Student: The target is an ArsR family transcriptional regulator from Spirochaetales.

Target sequence: MDMGTFCSDPLIDEYSKKLKVCGHPVRLKLLCAISKQDDTCVTNLWNCLGESQPVISQHLAVLKESGIVDCTVQKNKRIYSIADDFIRDLVAKIVDEKRSP

Starting antibody Fv: VH: EVQLVESGGGLVQPGGSLRLSCAASGYISSNQRSHWVRQAPGKGLEWVGYNDPLAGTSNYNEKFKGRFTISSDKSKNTAYLQMNSLRAEDTAVYYCSRTLGVRILAYWGQGTLVTVSS VL: DIQMTQSPSSLSASVGDRVTITCRASQAIGDYLAWYQQKPGKAPKLLIYSASKLQTGVPSRFSGSGSGTDFTLTISSLQPEDFATYYCQESEDIQWTFGQGTKVEIK

Co-folded model of the target and the binder:
């Protein structure tokens, strides 16, 4: 691949947009919580982050509009999942990262 | 090119158990969901369920509650369908499928036949 | 569970015909609907996703339309390789359902 093709590669621009959306601290924490499909983790993010429910809902809407998360309604619950294949791999690496004691 | 290969089908008696495997090869992430879909002879397609290897969770068609378990091994890029308490009506070709995103069954194997008869 | 009903159950058509297959959901499913083609002894092949989006490599004579509860798969000019069974499938909720299938046969 010559340098001109690399510098103008639209796939790199696409990933740049995805990473920018995911790079917000609240949104990245939401993605990690969503990867566990644990209602308790998502619910507790309001308390942990000091953010209100409307603010958390706004961040989820940004992730959904960008195609990074998907939402299924089951009964009266919203079940979120990470829909973007690249972001699924990224989150898997973050969640699996060894934590220092 | 992505390839999905099912294995483990065969003849089993009613009340028996069987484990199916779906090995993925080519450029396909081990974090994508794996679905199982079955088709009885001369009949239509029936969704069995899926495993999400990122979340470590599974969901099932309620018809099979308690009898079927779907799991995965990320290190082998392989999904499994464990079938217990098999009945004659479970006789079918079992297909595995991998999603693009979480809703699109884009990749399919060629299926493995399970026959449940005395 | 959402029920998916396809019409017709079978049809006979000639090469070059315009073929229309419908799928009705028992409740609104937005655009969370896919269409598959299956030939005897083969796995299903994805044709259409999100009701109207053509999967890569699928000929442009296939098109999908509809939203909510009523959906249509159209083959604008039937080719010999299009004689197959077609399935719709909803992915709106966690329980996924296929339609019963529509067999397209040569007249």
């Amino acid at each position: 691949m010559d340098m001109g093709t690399f510098c103008s590669d639209p796939l790199i621009d696409e990933y740049s947009k995805k990473l920018k959306v995911c790079g917000h601290p609240v949104r990245l924490k939401l993605l990690c919580a969503i990867s566990k499909q644990d209602d308790t983790c998502v619910t507790n993010l309001w308390n942990c982050l000091g953010e209100s429910q409307p603010v958390i809902s706004q961040h989820l809407a940004v992730l959904k509009e960008s195609g990074i998360v998907d939402c299924t309604v089951q009964k009266n619950k919203r079940i979120y999942s990470i829909a973007d294949d690249f972001i699924r791999d990224l989150v898997a690496k973050i969640v699996d990262e060894k934590r220092s004691p | 090119e992505v390839q999905l290969v099912e294995s483990g089908g065969g003849l089993v008696q009613p009340g028996g158990s069987l484990r199916l495997s779906c090995a993925a090869s080519g450029y396909i992430s081990s974090n994508q969901r794996s679905h199982w879909v079955r088709q009885a002879p001369g009949k239509g397609l029936e969704w069995v369920g899926y495993n999400d290897p990122l979340a470590g969770t599974s969901n099932y068609n309620e018809k099979f509650k308690g009898r079927f378990t779907i799991s995965s091994d990320k290190s082998k890029n392989t999904a499994y369908l464990q079938m217990n308490s098999l009945r004659a009506e479970d006789t079918a070709v079992y297909y595995c499928s991998r999603t693009l995103g979480v809703r699109i069954l884009a990749y399919w194997g060629q299926g493995t036949l399970v026959t449940v008869s005395s | 569970d959402i029920q998916m009903t396809q019409s017709p159950s079978s049809l006979s058509a000639s090469v070059g015909d315009r073929v229309t297959i419908t799928c009705r959901a028992s409740q609104a499913i937005g655009d969370y609907l896919a269409w598959y083609q299956q030939k005897p002894g083969k796995a299903p092949k994805l044709l259409i996703y999100s009701a109207s989006k053509l999967q890569t490599g699928v000929p442009s004579r296939f098109s999908g339309s509809g939203s909510g509860t009523d959906f249509t798969l159209t083959i604008s000019s039937l080719q010999p390789e299009d004689f197959a069974t077609y399935y719709c499938q909803e992915s709106e909720d966690i329980q996924w359902t296929f339609g019963q299938g529509t067999k397209v046969e040569i007249k």

The structures and binding changes discussed here are all computed predictions, not laboratory measurements.

With each chain numbered sequentially, what do heavy-chain p.Arg33Met and p.Val102Arg do in the first round?

Tutor: Heavy-chain Arg33 sits near the like-charged target Arg88, and heavy-chain Val102 rests against target Asp70 and Ala83. Predicted affinity falls. Methionine only grazes Arg88, while the new arginine keeps Ala83 but loses Asp70. Lost packing may outweigh any relief from repulsion.

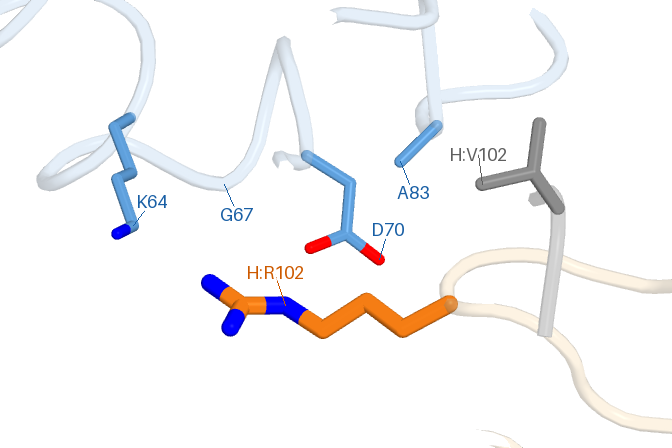
Heavy-chain p.Val102Arg near target Asp70 and Ala83, with the old binder laid onto the new pose (old side chain gray, new orange, target blue). Here and below, any dashes link polar atoms that lie close in one sampled model; the discussion ignores those that don't recur across predictions.

Student: What about heavy-chain p.Asp52Leu with light-chain p.Tyr32Arg?

Tutor: The aspartate, in CDR-H2, forms a salt bridge with target Arg88, and the tyrosine brushes target Asp70. This variant is predicted to bind far worse. It has no reliable pose, but leucine cannot supply the charge pair, a plausible cause.

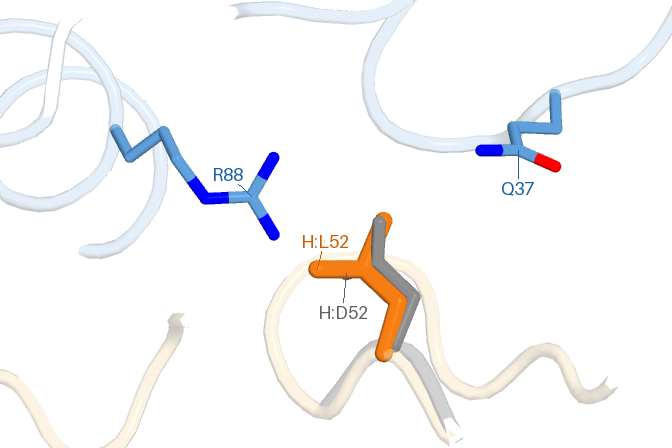
Heavy-chain p.Asp52Leu overlaid on the earlier pose, near target Gln37 and Arg88.

Student: And heavy-chain p.Asp52Thr with light-chain p.Tyr32Trp?

Tutor: The same contacts with target Arg88 and Asp70 are at stake. Again predicted affinity falls steeply, with no dependable pose. Polarity without charge may be insufficient, though both rounds also replace the tyrosine.

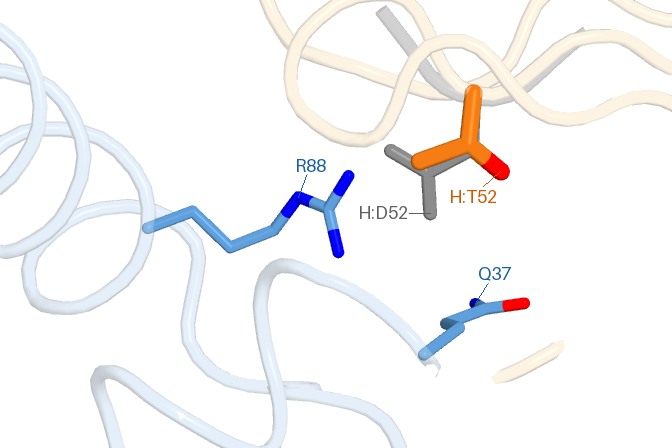
Heavy-chain p.Asp52Thr overlaid on the earlier pose, near target Gln37 and Arg88.

Student: How do heavy-chain p.Gln32Trp and p.Gly101His fare?

Tutor: The glutamine lies against target Asp85 and hydrogen-bonds to it, and the glycine backbone bonds to it too. The modelled interface deteriorates. Tryptophan still contacts Asp85, bonding to its backbone, while histidine leans on target Ala83 without glycine's bond. That loss may be the cost.

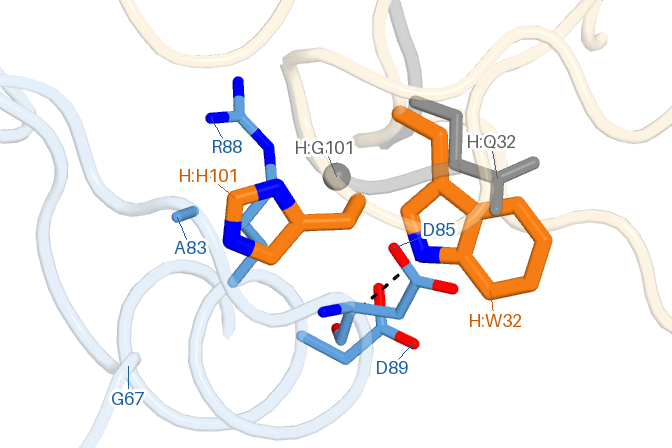
Heavy-chain p.Gln32Trp and p.Gly101His near target Ala83 and Asp85.

Student: What of heavy-chain p.Leu100Phe with light-chain p.Ile94Tyr?

Tutor: The leucine skims target Asp85, and the isoleucine contacts target Gln74. The prediction is about level, so the starting design stays. Phenylalanine remains marginal, while tyrosine also reaches target Thr72 and Ile79 without evident benefit.

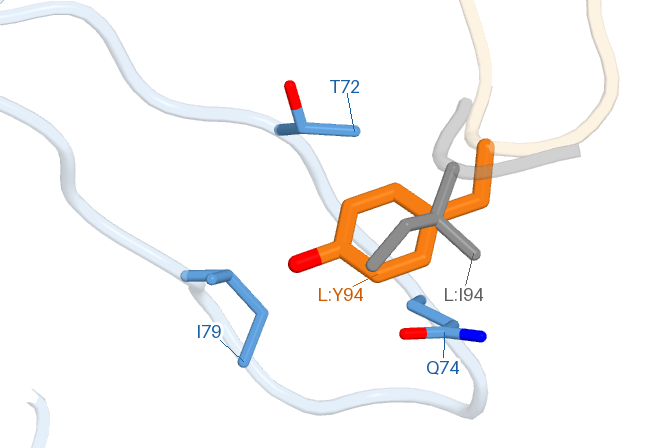
Light-chain p.Ile94Tyr with target Thr72, Gln74 and Ile79.

Student: And heavy-chain p.Ala55Ser with p.Val102Ile?

Tutor: The alanine touches target Gln37, and the valine touches target Asp70 and Ala83. This pair comes out ahead in the prediction and becomes the best design so far. Serine lightly meets target Ser35, Lys36 and Asp38, while isoleucine keeps valine's partners and reaches target Arg88.

Heavy-chain Arg33 and Thr57 gain hydrogen bonds to target Ser81 and Asp38, respectively, although heavy-chain Arg103 loses its packing against target Asp70 and its bond to the Cys71 backbone. Isoleucine may fill the space better, but neither substitution is tested alone.

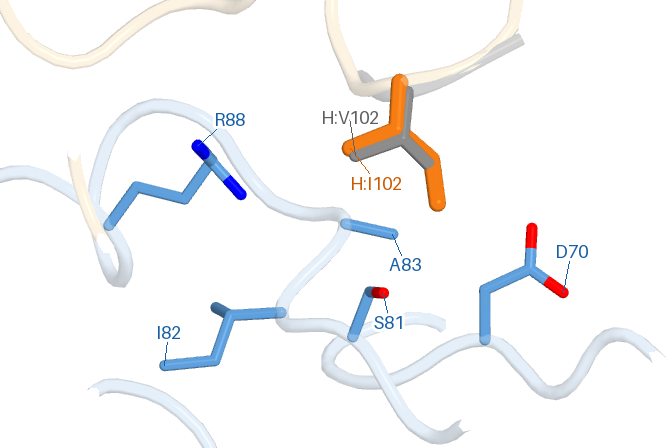
Heavy-chain p.Val102Ile among target Asp70, Ser81, Ala83 and Arg88.

Student: From there, what do heavy-chain p.Ser55Leu and p.Arg103Met do?

Tutor: The serine has only those light contacts, but the arginine, in CDR-H3, salt-bridges target Asp70 and hydrogen-bonds to target Thr72. The result is expected to be a much weaker binder. No trustworthy pose emerges; the missing charge is a likely cause, though leucine's bulk could contribute.

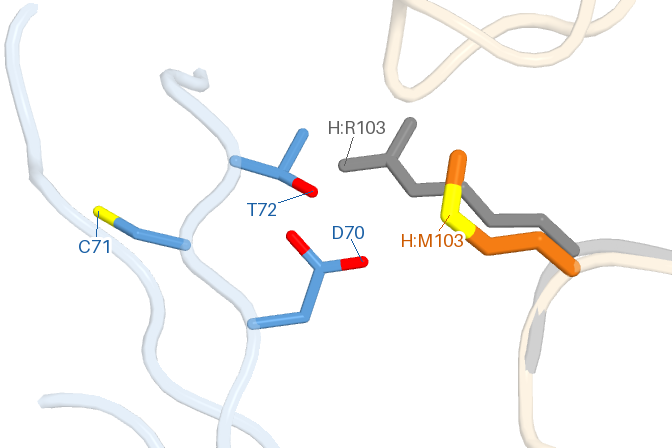
Heavy-chain p.Arg103Met overlaid on the earlier pose, near target Asp70, Cys71 and Thr72.

Student: What happens with heavy-chain p.Ser29Phe and light-chain p.Glu92Tyr?

Tutor: The serine hydrogen-bonds to target Asp89, and the glutamate just reaches target Thr72. Predicted affinity falls sharply, and the binder cannot be placed with confidence. Putting a large nonpolar ring where a hydroxyl meets a carboxylate may be responsible.

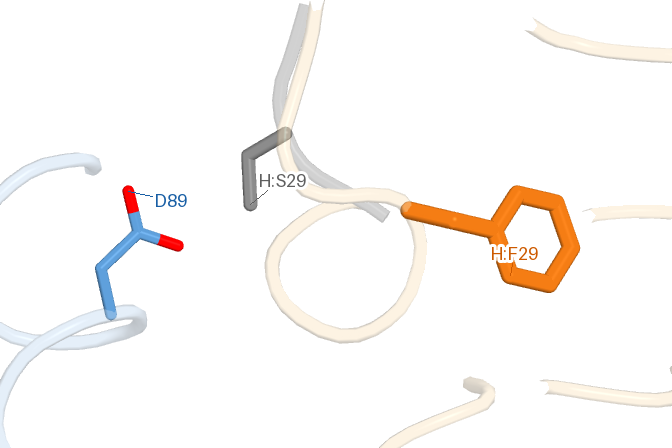
Heavy-chain p.Ser29Phe overlaid on the earlier pose, beside target Asp89.

Student: And heavy-chain p.Thr57Leu with light-chain p.Ile94Pro?

Tutor: The threonine bonds to target Asp38, and the isoleucine rests on target Gln74. Predicted binding hardly moves, and neither substitution is kept. Leucine grazes target Ile79 and Ser81, proline retains Gln74, and heavy-chain Ser55 settles against target Ser35. The Asp38 bond looks dispensable.

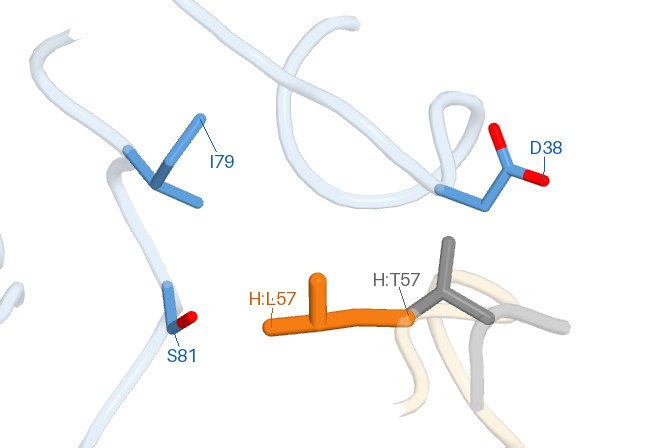
Heavy-chain p.Thr57Leu with target Asp38, Ile79 and Ser81.

Student: What about heavy-chain p.Asp52Lys and p.Leu100Arg?

Tutor: The aspartate pairs with target Arg88, and the leucine skims target Asp85. The variant comes out far behind in the prediction. The new arginine stays marginal, while lysine contacts target Asp38 and salt-bridges target Asp39. Other bonds form to those aspartates, but heavy-chain Asn31 loses its backbone bond to Arg88, and heavy-chain Leu54 leaves target Ser35. The new charge pairs apparently cannot replace the grip around Arg88.

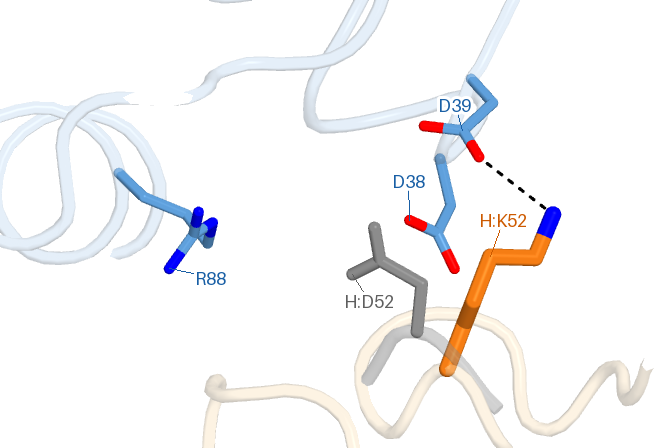
Heavy-chain p.Asp52Lys with target Asp38, Asp39 and Arg88.

Student: Suppose heavy-chain p.Leu100Arg comes with p.Gln32Thr on the same chain?

Tutor: In the best design so far, both old residues only brush target Asp85. Predicted affinity rises, and both substitutions are carried forward. Threonine has no consistent contact, arginine merely skims Asp85, and heavy-chain Thr57 loses its bond to target Asp38, so the contacts do not explain the gain. Arginine's presence here does point to the lysine as the previous round's problem.

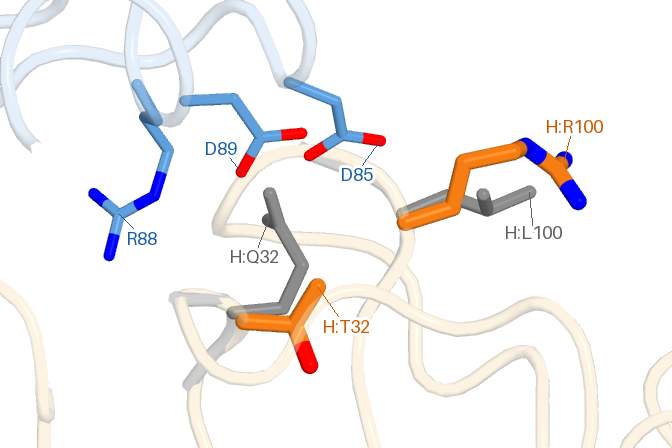
Heavy-chain p.Gln32Thr and p.Leu100Arg near target Asp85, Arg88 and Asp89.

Student: How about heavy-chain p.Asn31Arg and p.Arg100Gln?

Tutor: The asparagine hydrogen-bonds to target Asp89 and has a backbone bond with target Arg88; the arginine skims target Asp85. The design is predicted to bind worse. Heavy-chain Arg31 keeps the backbone bond but trades Asp89 for target Ala92 and a salt bridge to target Asp96, which heavy-chain Lys74 loses. It may simply displace an existing partner. Glutamine still grazes Asp85, though the lost charge could matter.

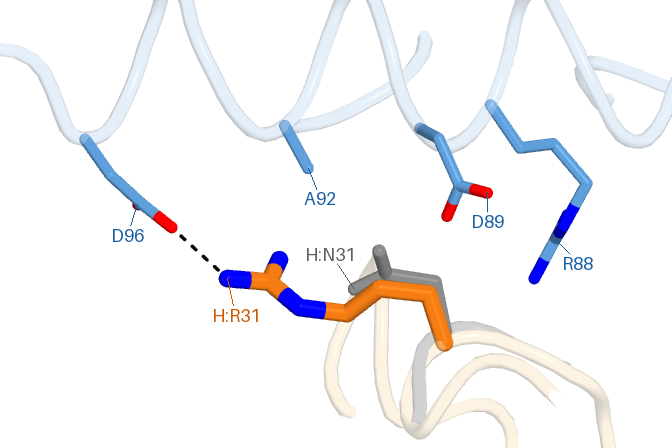
Heavy-chain p.Asn31Arg with target Arg88, Asp89, Ala92 and Asp96.

Student: And heavy-chain p.Ser30Pro with p.Ile104Thr?

Tutor: Neither old residue contacts the target consistently. The prediction is essentially unchanged, and the pair is set aside. Their replacements make no lasting contact either, which probably explains it.

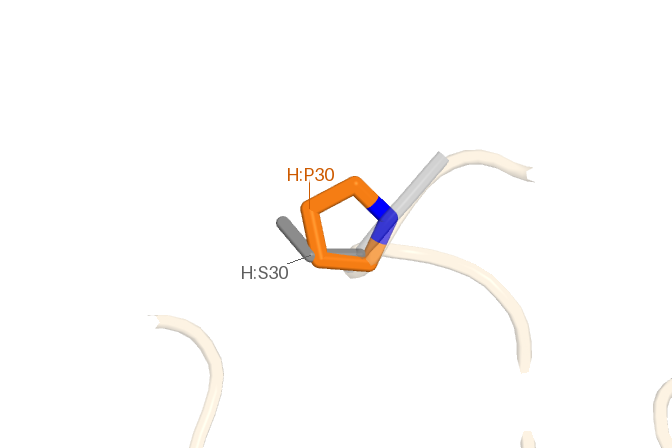
Heavy-chain p.Ser30Pro, with no target residue close enough to draw.

Student: What do heavy-chain p.Leu54Tyr and p.Ile102Val do?

Tutor: The leucine nestles among target Ser35, Arg88 and Ala92, and the isoleucine now lies against target Asp70 and Ala83. The modelled interface deteriorates greatly. Both replacements keep those partners, tyrosine adds target Ile82, and heavy-chain Arg103 regains its bond to target Thr72, but heavy-chain Lys74 loses target Asp96. The larger ring may shift the binder, and returning to valine may undo some earlier gain.

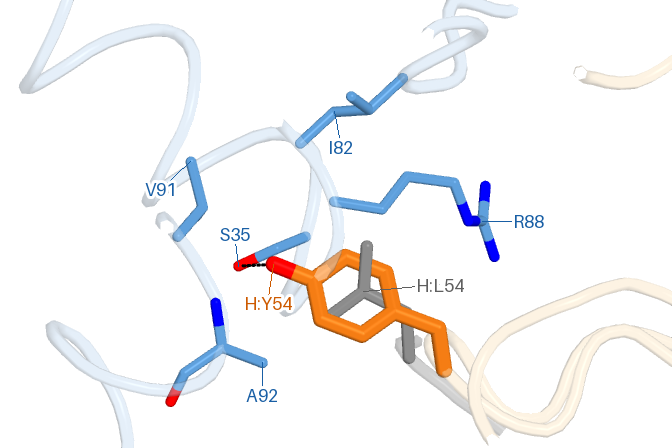
Heavy-chain p.Leu54Tyr among target Ser35, Ile82, Arg88 and Ala92.

Student: What about heavy-chain p.Ser30Pro with light-chain p.Asp93Tyr?

Tutor: The serine has no stable contact, and the aspartate grazes target Val73. Predicted affinity holds about steady, so neither is adopted. Proline stays uninvolved, and tyrosine sits more fully against Val73, apparently to little effect.

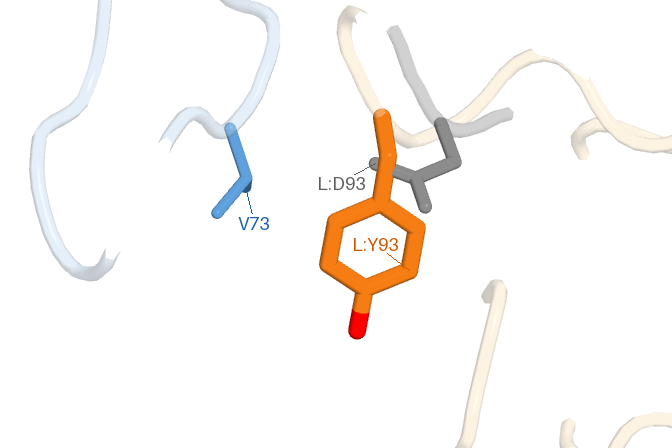
Light-chain p.Asp93Tyr beside target Val73.

Student: And light-chain p.Gly30Lys with p.Asp93Tyr?

Tutor: The glycine has no regular partner, and the aspartate again grazes target Val73. It is roughly a tie in the prediction, leaving the best design so far in place. Tyrosine repeats its packing, while lysine finds nothing to hold.

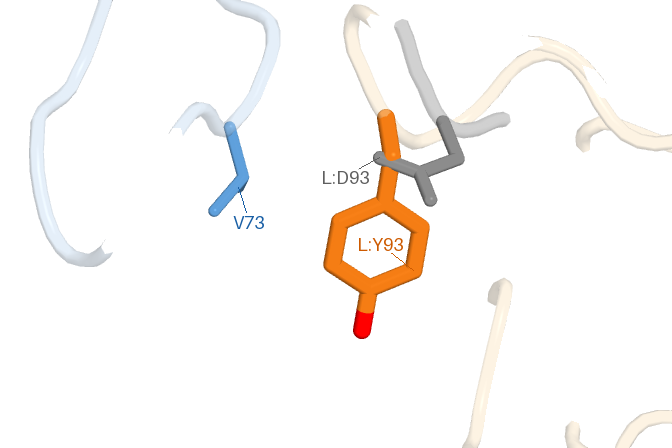
Target Val73 with light-chain p.Asp93Tyr.

Student: How does light-chain p.Asp93Tyr fare with p.Gln95Glu?

Tutor: The aspartate has that faint contact with target Val73, and the glutamine has no persistent one. Predicted binding is again similar, and the pair is not kept. Tyrosine meets Val73, glutamate stays free, and light-chain Glu92 gains a backbone-to-backbone bond with Val73. Extra contact here seems to count for little.

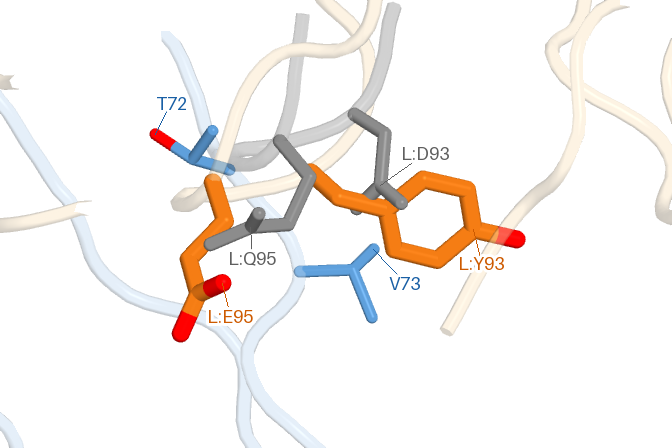
Light-chain p.Asp93Tyr and p.Gln95Glu near target Thr72 and Val73.

Student: Which design is best overall?

Tutor: The one carrying heavy-chain p.Gln32Thr, p.Ala55Ser, p.Leu100Arg and p.Val102Ile. It is expected to be a stronger binder than the start, with moderate confidence in its modelled interface.

Its sequence: VH: EVQLVESGGGLVQPGGSLRLSCAASGYISSNTRSHWVRQAPGKGLEWVGYNDPLSGTSNYNEKFKGRFTISSDKSKNTAYLQMNSLRAEDTAVYYCSRTRGIRILAYWGQGTLVTVSS VL: DIQMTQSPSSLSASVGDRVTITCRASQAIGDYLAWYQQKPGKAPKLLIYSASKLQTGVPSRFSGSGSGTDFTLTISSLQPEDFATYYCQESEDIQWTFGQGTKVEIK

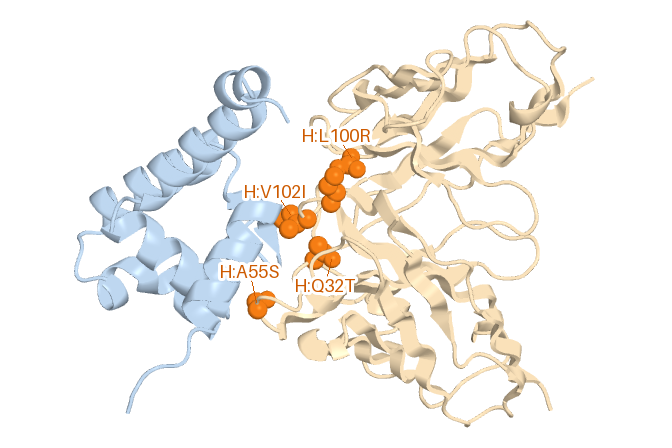
The whole final complex, target pale blue and binder pale orange, with side chains that differ from the start as orange spheres.

Student: What does this target want from a binder?

Tutor: The predictions favor matched charges on the heavy chain: Asp52 against target Arg88, Arg103 against target Asp70, and framework Lys74 against target Asp96. They also favor small polar heavy-chain Ser29 and Asn31 facing target Asp89, and heavy-chain Gly101 with its backbone bond to target Asp85. For packing, they prefer aliphatic side chains: heavy-chain Leu54 among target Ser35, Arg88 and Ala92, and heavy-chain Ile102 on target Asp70 and Ala83. Heavy-chain Thr32, Ser55 and Arg100 accompany the gains despite little direct contact.

Because the substitutions come in pairs, each assignment is an inference. Still, the predictions argue against removing or reversing those charges, or putting bulky residues at heavy-chain positions 29, 31, 54 and 101, and they show little reward for extra light-chain packing around target Val73 and Gln74.